Student: The target is adenylate kinase from an unclassified Acidobacteriota bacterium: MGRKIVILLGHPGAGKGTQSRAMVRQLDIPHISTGDMLREAVARKTSFGCEAKRSMDAGEMVRDEIVNGIVAERIQQDDCKKGFILDGYPRTVQQAETFRSQIANGDQLFVIEISAESERLTERLVGRLMCSNCGAIYNVQSRIPKRDGICDDCGGKLVRRSDDREDLIRERFRTYQEETYPLVKFYKDLGVYYQVDGMRPIEEVTRDILSIINDPVVAVYDRPRS

The starting binder is a nanobody: QVQLVESGGGLVQAGGSLRLSCAASGSDFIFFRVGWYRQAPGKQREVVATSSIFRPTKYADSVKGRFTISRDNDKNTVDLQMNNLKPEDTADYYCRASEDDYWDDDGDYWGQGTQVTVSS

Here is the predicted structure of the unmutated complex.
């Protein structure tokens, strides 16, 4: 049986976390964060976890071989038999090449970027407020609280995030583009890259992603052969 | 929540050295991408150096060979050793910590900054 494999990419503030939760619910497949896998491997003192901890204690990068090994072990678990959503992996073309070798014939690979235009994203994030108690998200232009500064859900205080300044938002966007461009190019060349407009309403973005993943015309990924 | 406090800024003669330190409070600092940024008067904030367990250490071209970023994950600190300082290094320096490789709705954390002035 082929697996549905989803790699989520997202511009800063485009709603990748929100969409990953919707995908888990709709597809009944696990969301796999590389950071969480590494935390767990270190805490459990697995072979790869111990190697990672030595690098971290030395203030060094965890090598691709260790990260790839942790991912390979995770995706073999029973909850991944139908597929999984990867978040934070791959980060490099080298990791993407290694992961490609683990994709079987019949698997479906979808690399989905939740994109946003820089100017529109900046406007959205500058206007964002968050409930300090329950985490509900508001916006001074699009989701206005009934009472100024007060969360509609729990009555908590609404605050602006310290990193929602325009110059900081632009720096995050620039960093994302620099780091993600080689990966996007790699997956475009393989024909498995898809982009959705993250500035649309949350439910519409979810619908767009699901239409890509559930479209029977979308090609099943075949590993290249020479 | 992560709070970041910078220290070590000050006035220094050109050619001198300074060591900036950023102390973090909060959980899981080791898994964050950390770095130093600077903003000169009238200019946009720019990256100086970043460190991550998931990506190679990076330096701005203007500081390569002169600045060294290091982290002590037991003490939850990230330091910037600045050698051979030049007047153009004069800026406010900011510590940043963000969830690594994660550009989503979760936030970055920034310190309030420490000022470095390099006199000619």
């Amino acid at each position: 049986m082929g697996r549905k494999i989803v790699i989520l990419l997202g511009h800063p503030g485009a709603g990748k976390g929100t969409q990953s939760r919707a995908m888990v619910r709709q597809l009944d497949i696990p969301h796999i964060s590389t950071g969480d896998m590494l935390r767990e491997a270190v805490a459990r003192k697995t072979s790869f976890g111990c190697e990672a901890k030595r690098s971290m204690d030395a203030g060094e990068m965890v090598r691709d071989e260790i990260v790839n090994g942790i991912v390979a072990e995770r995706i073999q678990q029973d909850d991944c038999k139908k597929g999984f959503i990867l978040d934070g992996y791959p980060r490099t073309v080298q990791q993407a090449e290694t992961f490609r070798s683990q994709i079987a014939n019949g698997d479906q690979l979808f690399v989905i970027e939740i994109s946003a235009e820089s100017e529109r994203l900046t406007e959205r994030l500058v206007g964002r407020l968050m409930c300090s108690n329950c985490g509900a998200i508001y916006n001074v232009q699009s989701r206005i609280p009934k009472r100024d500064g007060i969360c509609d859900d729990c009555g908590g205080k609404l605050v602006r995030r310290s990193d929602d300044r325009e110059d900081l938002i632009r720096e995050r966007f620039r960093t994302y583009q620099e780091e993600t461009y080689p990966l996007v190019k790699f997956y475009k060349d393989l024909g498995v890259y898809y982009q959705v407009d993250g500035m649309r309403p949350i439910e519409e973005v979810t619908r767009d992603i699901l239409s890509i993943i559930n479209d029977p015309v979308v090609a099943v990924y075949d590993r290249p052969r020479s | 929540q992560v709070q970041l406090v910078e220290s070590g800024g000050g006035l220094v003669q050109a050619g001198g050295s300074l060591r900036l330190s950023c102390a973090a409070s909060g959980s899981d600092f080791i898994f964050f991408r950390v770095g130093w940024y600077r903003q000169a008067p009238g200019k946009q904030r720019e990256v100086v150096a970043t460190s991550s367990i998931f990506r190679p250490t990076k330096y701005a071209d203007s500081v390569k060979g002169r600045f060294t970023i290091s982290r002590d994950n037991d003490k939850n600190t990230v330091d910037l050793q600045m050698n051979n300082l030049k007047p153009e290094d004069t800026a406010d320096y900011y510590c940043r910590a963000s969830e690594d490789d994660y550009w989503d709705d979760d936030g970055d954390y920034w310190g309030q900054g420490t000022q470095v002035t390099v006199s000619s």

How does it sit?

Tutor: Its CDR1 and CDR2 loops cover a largely nonpolar patch around target Leu38, Met56 and Val62, while its acidic CDR3 reaches target Arg128, Arg161 and Arg172. The framework rests against target Leu168 and Glu171. Numbering is sequential along each chain. All structures and outcomes here are computed, not measured.

Student: We begin with binder phenylalanine 29 to threonine and phenylalanine 32 to isoleucine. Neither ring has a steady contact. What happens?

Tutor: Predicted binding is stronger, and both substitutions carry forward. Ile32 rests on target Gly35, Thr29 grazes target Arg39, and binder Ile30 gains a backbone hydrogen bond to that arginine as the pose shifts. Smaller side chains may help the loop settle.

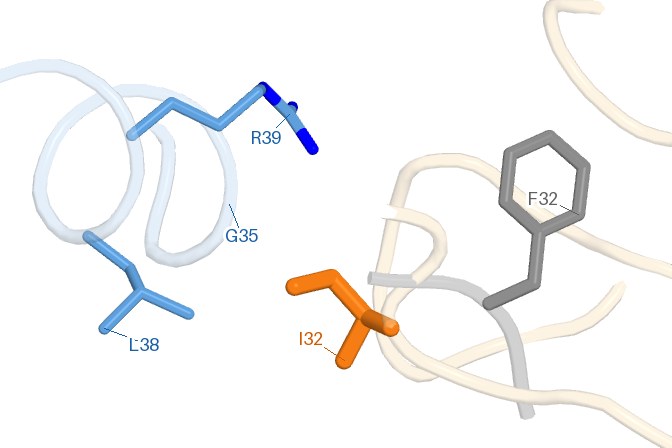
Phenylalanine 32 to isoleucine, with the old side chain gray, the new orange, and target Gly35, Leu38 and Arg39 blue. Dashes in these pictures mark polar contacts in a single prediction; the text goes by what most predictions agree on, which may be fewer bonds.

Student: What about aspartate 100 to leucine and aspartate 106 to glutamate? Asp100 hydrogen-bonds to target Gly35's backbone; Asp106 brushes target Arg21.

Tutor: That scores far below the best design so far. Leu100 lies against target Ser33 through Gly35, Glu106 finds no lasting partner, and the pose moves. Trading a hydrogen bond for nonpolar bulk may be costly.

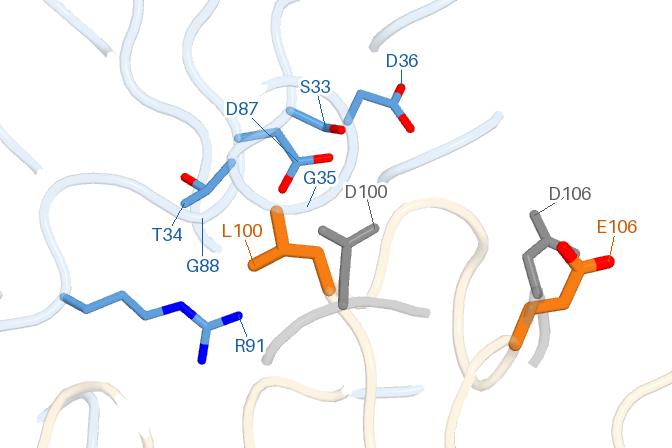
Aspartate 100 to leucine and aspartate 106 to glutamate, with target Ser33, Thr34 and Gly35.

Student: And arginine 55 to proline, tyrosine 102 to phenylalanine and aspartate 105 to lysine?

Tutor: Arg55 pairs with target Glu179, Tyr102 hydrogen-bonds to target Asp87, and Asp105 forms salt bridges with target Arg128, Arg161 and Arg172. The round is predicted to be very damaging. Those bonds vanish, though Pro55 meets target Met61 and Phe102 target Arg91. A positive lysine probably suits the arginine cluster poorly.

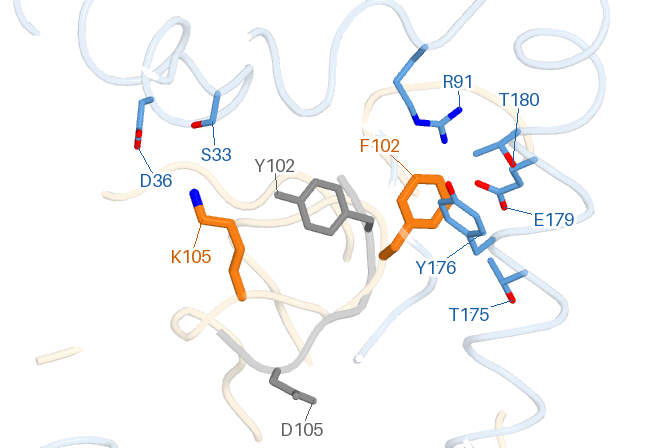
Tyrosine 102 to phenylalanine and aspartate 105 to lysine, with target Arg91 and Tyr176.

Student: How about tryptophan 103 to lysine, where the ring leans on target Arg172, plus aspartate 105 to glycine at that cluster?

Tutor: Predicted binding is weaker. Lys103 only skims target Gly17, and Gly105 keeps just a backbone hydrogen bond to target Arg161. Lost packing and lost salt bridges could both contribute.

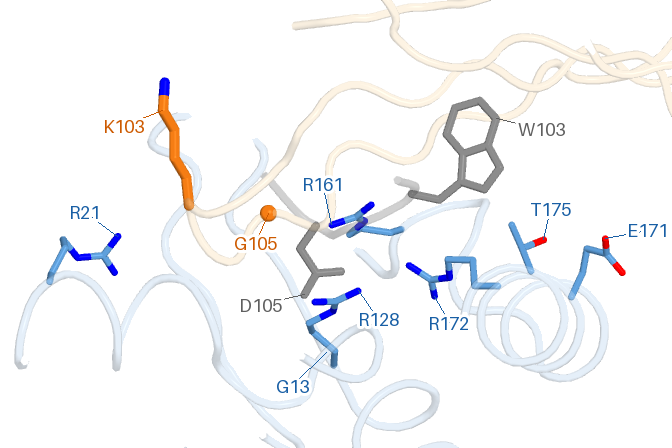
Aspartate 105 to glycine and tryptophan 103 to lysine, with target Arg128, Arg161 and Arg172.

Student: What of arginine 33 to proline, tyrosine 102 to tryptophan and aspartate 104 to asparagine? Their respective target partners are Glu179, Asp87 and Gly13's backbone.

Tutor: The design is far inferior by the score. Pro33 loses the salt bridge, Trp102 touches target Arg91, and Asn104 touches target Lys16. Proline may also distort CDR1, whose contacts rearrange.

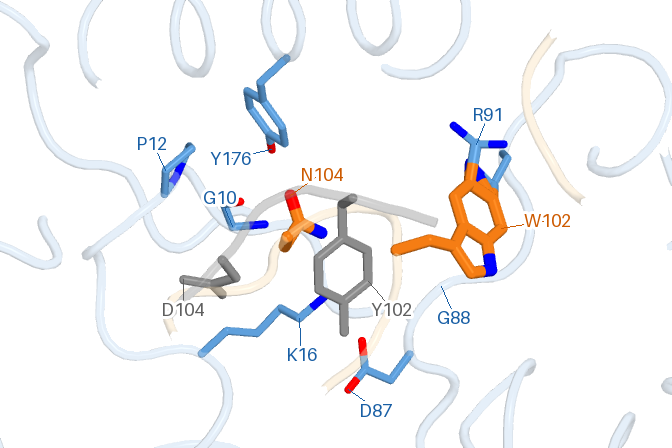
Tyrosine 102 to tryptophan and aspartate 104 to asparagine, with target Lys16, Asp87 and Arg91.

Student: And isoleucine 53 to serine, phenylalanine 54 to valine and aspartate 101 to glutamine?

Tutor: Ile53 and Phe54 cover target Leu38 and Val62, and Asp101 pairs with target Arg91. These substitutions are predicted to weaken binding greatly. No reliable pose emerges, so blaming lost nonpolar surface and charge is only an inference.

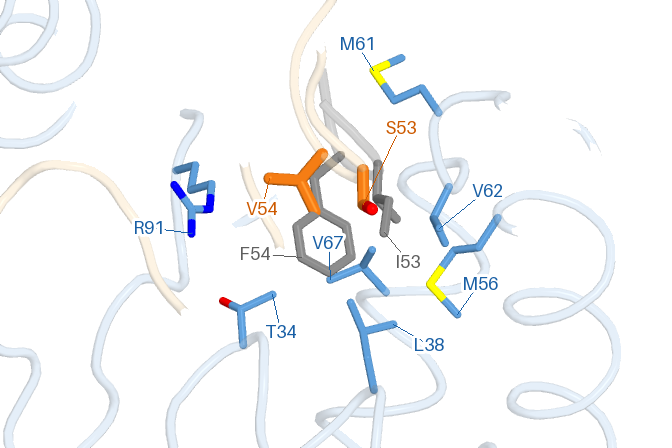
Phenylalanine 54 to valine and isoleucine 53 to serine, with target Leu38, Met56 and Val62.

Student: What about phenylalanine 54 to tyrosine on that patch, with proline 56 to glycine, where proline touches target Met61?

Tutor: The pair scores below the best design so far. Tyr54 keeps target Thr34, Val67 and Arg91 but loses Leu38 and Val62, while Gly56 hardly reaches Met61. The added hydroxyl or a looser loop may be responsible.

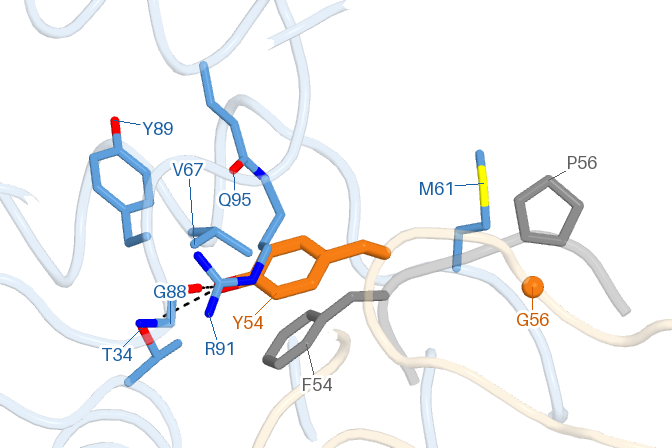
Phenylalanine 54 to tyrosine and proline 56 to glycine, with target Thr34, Met61 and Val67.

Student: Suppose phenylalanine 54 to tyrosine comes with isoleucine 32 to leucine and arginine 96 to tryptophan? Ile32 touches target Gly35; Arg96 pairs with target Glu171.

Tutor: Predicted binding is much weaker. Leu32 keeps its contact and Tyr54 hydrogen-bonds to target Gly88's backbone, but Trp96 holds nothing steadily. Target Glu171 loses both its salt bridge and a hydrogen bond from binder Tyr37, a plausible cause.

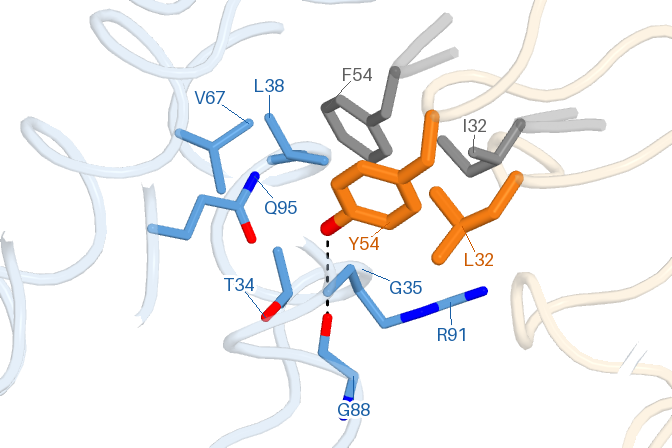
Phenylalanine 54 to tyrosine and isoleucine 32 to leucine, with target Gly35, Val67 and Gly88.

Student: And isoleucine 32 to alanine, aspartate 104 to leucine and aspartate 105 to tryptophan? The originals contact target Gly35, Gly13 and the arginine cluster, respectively.

Tutor: This is predicted to be severely damaging. The binder cannot be placed with confidence; perhaps two bulky, uncharged residues fit badly in that basic region.

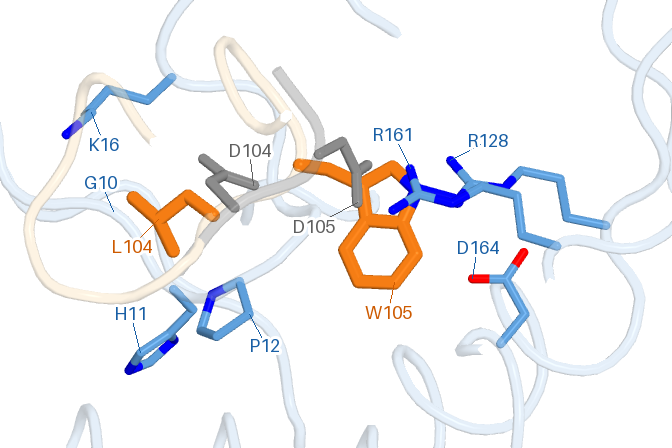
Aspartate 105 to tryptophan and aspartate 104 to leucine, with target Lys16, Arg128 and Arg161.

Student: What of isoleucine 53 to leucine and phenylalanine 54 to leucine, both on the nonpolar patch, plus aspartate 106 to glutamate beside target Arg21?

Tutor: The result is superior by the score and becomes the best design so far. Leu53 retains target Met56 and a backbone hydrogen bond with target Val62, while Leu54 makes only light contact. Glu106 forms a salt bridge with Arg21. Its extra reach may help, though the same substitution found no partner alongside Leu100, so context seems to matter.

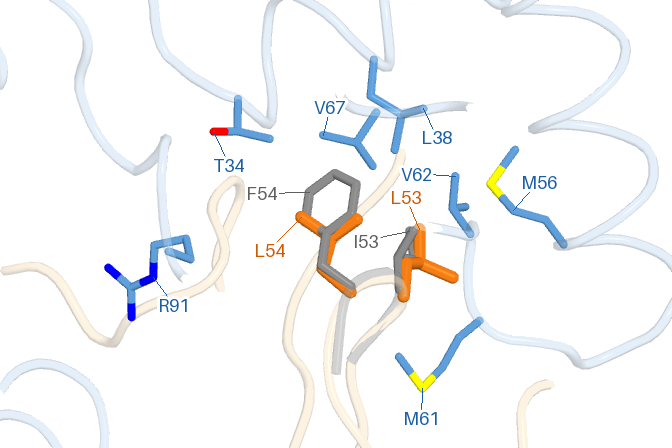
Phenylalanine 54 to leucine and isoleucine 53 to leucine, with target Thr34, Met56 and Val62.

Student: How about glutamate 99 to aspartate, aspartate 104 to tyrosine and aspartate 105 to glutamate?

Tutor: Glu99's backbone bonds to target Arg39, Asp104's now to target Arg161, and Asp105 pairs with target Arg128. The round is predicted to weaken binding sharply. Asp99 keeps its bond, but Tyr104 disengages, and Glu105 touches target Gly13 without a salt bridge. Charge alone may not suffice at 105.

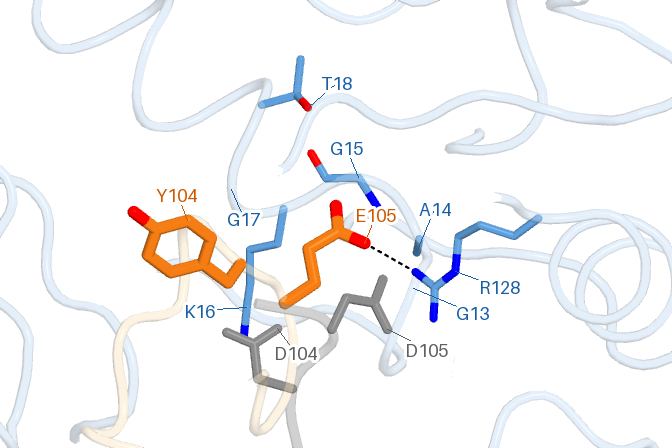
Aspartate 105 to glutamate and aspartate 104 to tyrosine, with target Gly13 and Arg128.

Student: And leucine 54 to phenylalanine, aspartate 100 to asparagine and tyrosine 102 to histidine?

Tutor: Leu54 skims the patch, Asp100 hydrogen-bonds to target Ser33 and Gly35, and Tyr102 lies against target Lys16 and Asp87. The combination is predicted to be tolerated, without clear gain, and is not kept. Phe54 packs more fully, Asn100 loses its bonds, and His102 hydrogen-bonds to Lys16. These effects may cancel.

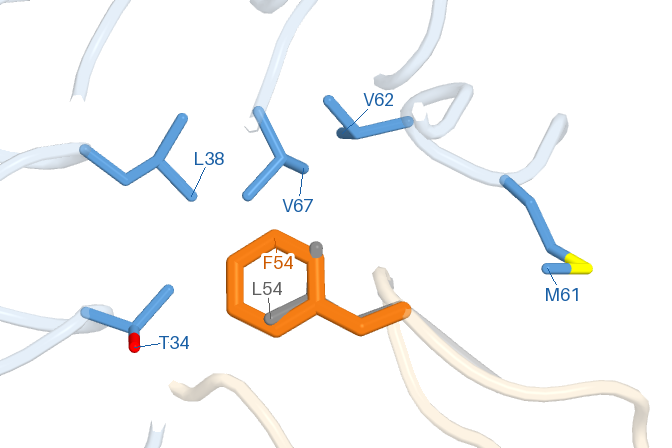
Leucine 54 to phenylalanine, with target Thr34, Leu38, Val62 and Val67.

Student: What about isoleucine 32 to leucine at target Gly35, with leucine 53 to isoleucine and leucine 54 to phenylalanine on the patch?

Tutor: It scores below the best design so far. Leu32 still touches Gly35, and the restored pair packs more extensively, which does not explain the drop. Binder Asp100's lost bond to target Ser33 might contribute.

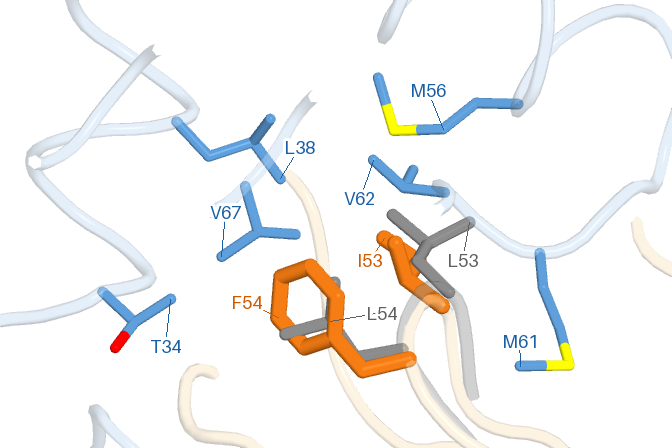
Leucine 54 to phenylalanine and leucine 53 to isoleucine, with target Leu38, Met56 and Val62.

Student: And leucine 53 to valine, aspartate 100 to glutamate and tyrosine 102 to serine? Their target partners include Met56, Ser33 and Asp87, respectively.

Tutor: Predicted binding is about unchanged, so nothing carries forward. Val53 preserves its contacts, Glu100 adds a salt bridge to target Arg39 but approaches target Asp36, and Ser102 has no steady partner. The tyrosine ring appears dispensable here.

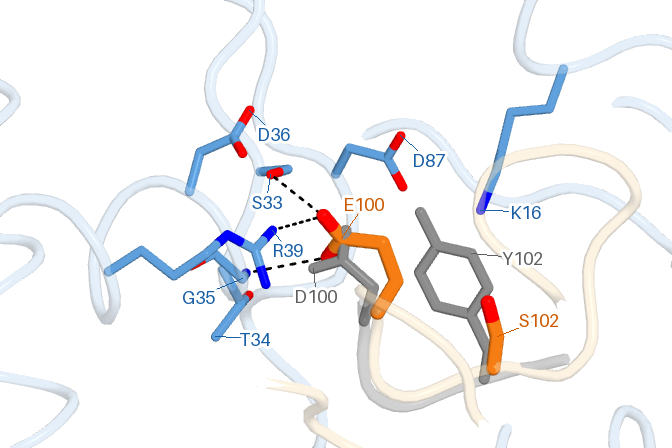
Aspartate 100 to glutamate and tyrosine 102 to serine, with target Ser33, Asp36 and Arg39.

Student: What of aspartate 100 to asparagine, tyrosine 102 to aspartate and aspartate 108 to threonine?

Tutor: Asp100 and Tyr102 still bond to target Ser33 and Asp87; Asp108 pairs with target Arg161 but sits near target Asp163. Together the substitutions are predicted to strengthen binding, and all are kept. Asp102 forms a salt bridge with target Lys16 despite nearby Asp87, Asn100 makes glancing contacts, and Thr108 has no stable ones. The new bridge and reduced repulsion at 108 could both help.

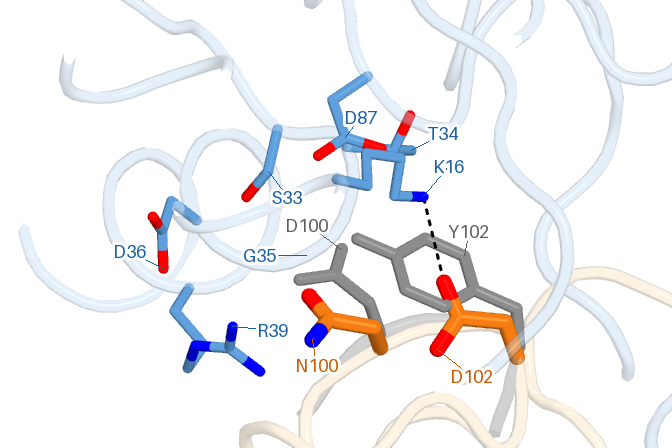
Tyrosine 102 to aspartate and aspartate 100 to asparagine, with target Lys16, Ser33 and Asp87.

Student: How about isoleucine 32 to aspartate and arginine 55 to tryptophan? Ile32 rests on target Gly35; Arg55 pairs with target Glu179.

Tutor: By the score, that is far inferior. Asp32 gains a salt bridge to target Arg39, while Trp55 touches Glu179 without pairing charges. Binder Tyr37 and Arg96 also release target Glu171, so the losses probably outweigh the gain.

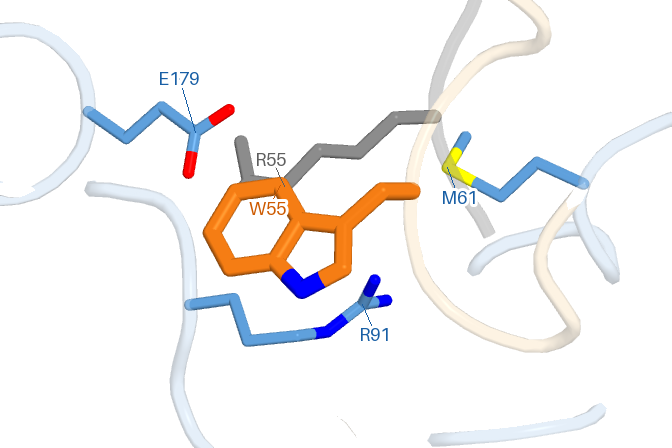
Arginine 55 to tryptophan, with target Met61, Arg91 and Glu179.

Student: And isoleucine 32 to phenylalanine, leucine 54 to phenylalanine and threonine 108 to aspartate? Ile32 meets target Gly35, Leu54 now meets target Thr34 and Arg91, and Thr108 is free.

Tutor: Predicted binding is much weaker. Both rings add packing on target Leu38, but Asp108 again neighbours target Asp163, and salt bridges to target Lys16 and Glu171 disappear. Extra bulk may disturb those pairings.

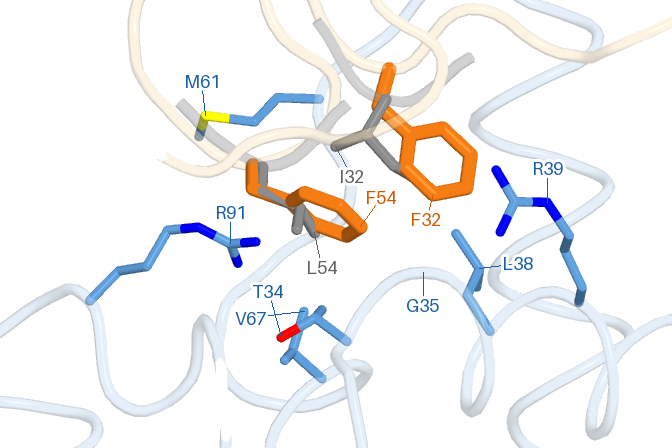
Leucine 54 to phenylalanine and isoleucine 32 to phenylalanine, with target Gly35, Leu38 and Arg91.

Student: Which design is best overall?

Tutor: The one carrying Thr29, Ile32, Leu53, Leu54, Asn100, Asp102, Glu106 and Thr108. It scores far above the start, with a confidently predicted interface: QVQLVESGGGLVQAGGSLRLSCAASGSDTIFIRVGWYRQAPGKQREVVATSSLLRPTKYADSVKGRFTISRDNDKNTVDLQMNNLKPEDTADYYCRASENDDWDDEGTYWGQGTQVTVSS

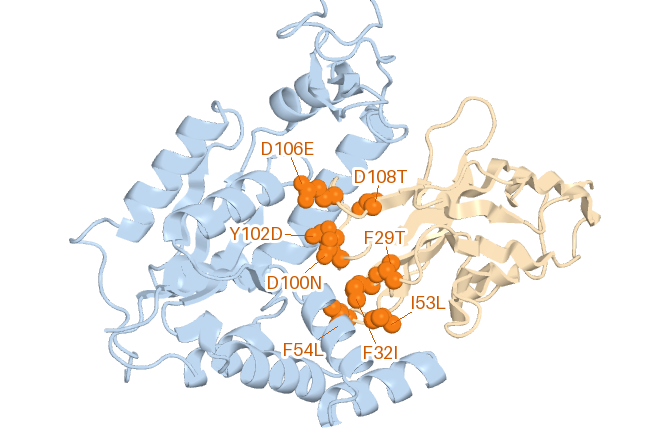
The final complex, target pale blue and binder pale orange, with side chains that differ from the start as orange spheres.

Student: So what does this target want from a binder?

Tutor: Substitutions always come in groups here, so individual preferences are inferences. The predictions favor an acidic CDR3: binder Asp101 facing target Arg91, Asp102 facing Lys16, Asp105 facing Arg128 and Arg172, and Glu106 facing Arg21, with binder Trp103 and Asp104 retained. They also favor binder arginines at 33 and 55 for target Glu179, and at 96 for target Glu171.

Around the nonpolar patch, they favor medium-sized aliphatic side chains at binder 32, 53 and 54, while positions 100 and 102 accept several polar residues. They argue against replacing binder Asp105, removing those arginines, putting tyrosine at 54, or adding bulk at the expense of salt bridges.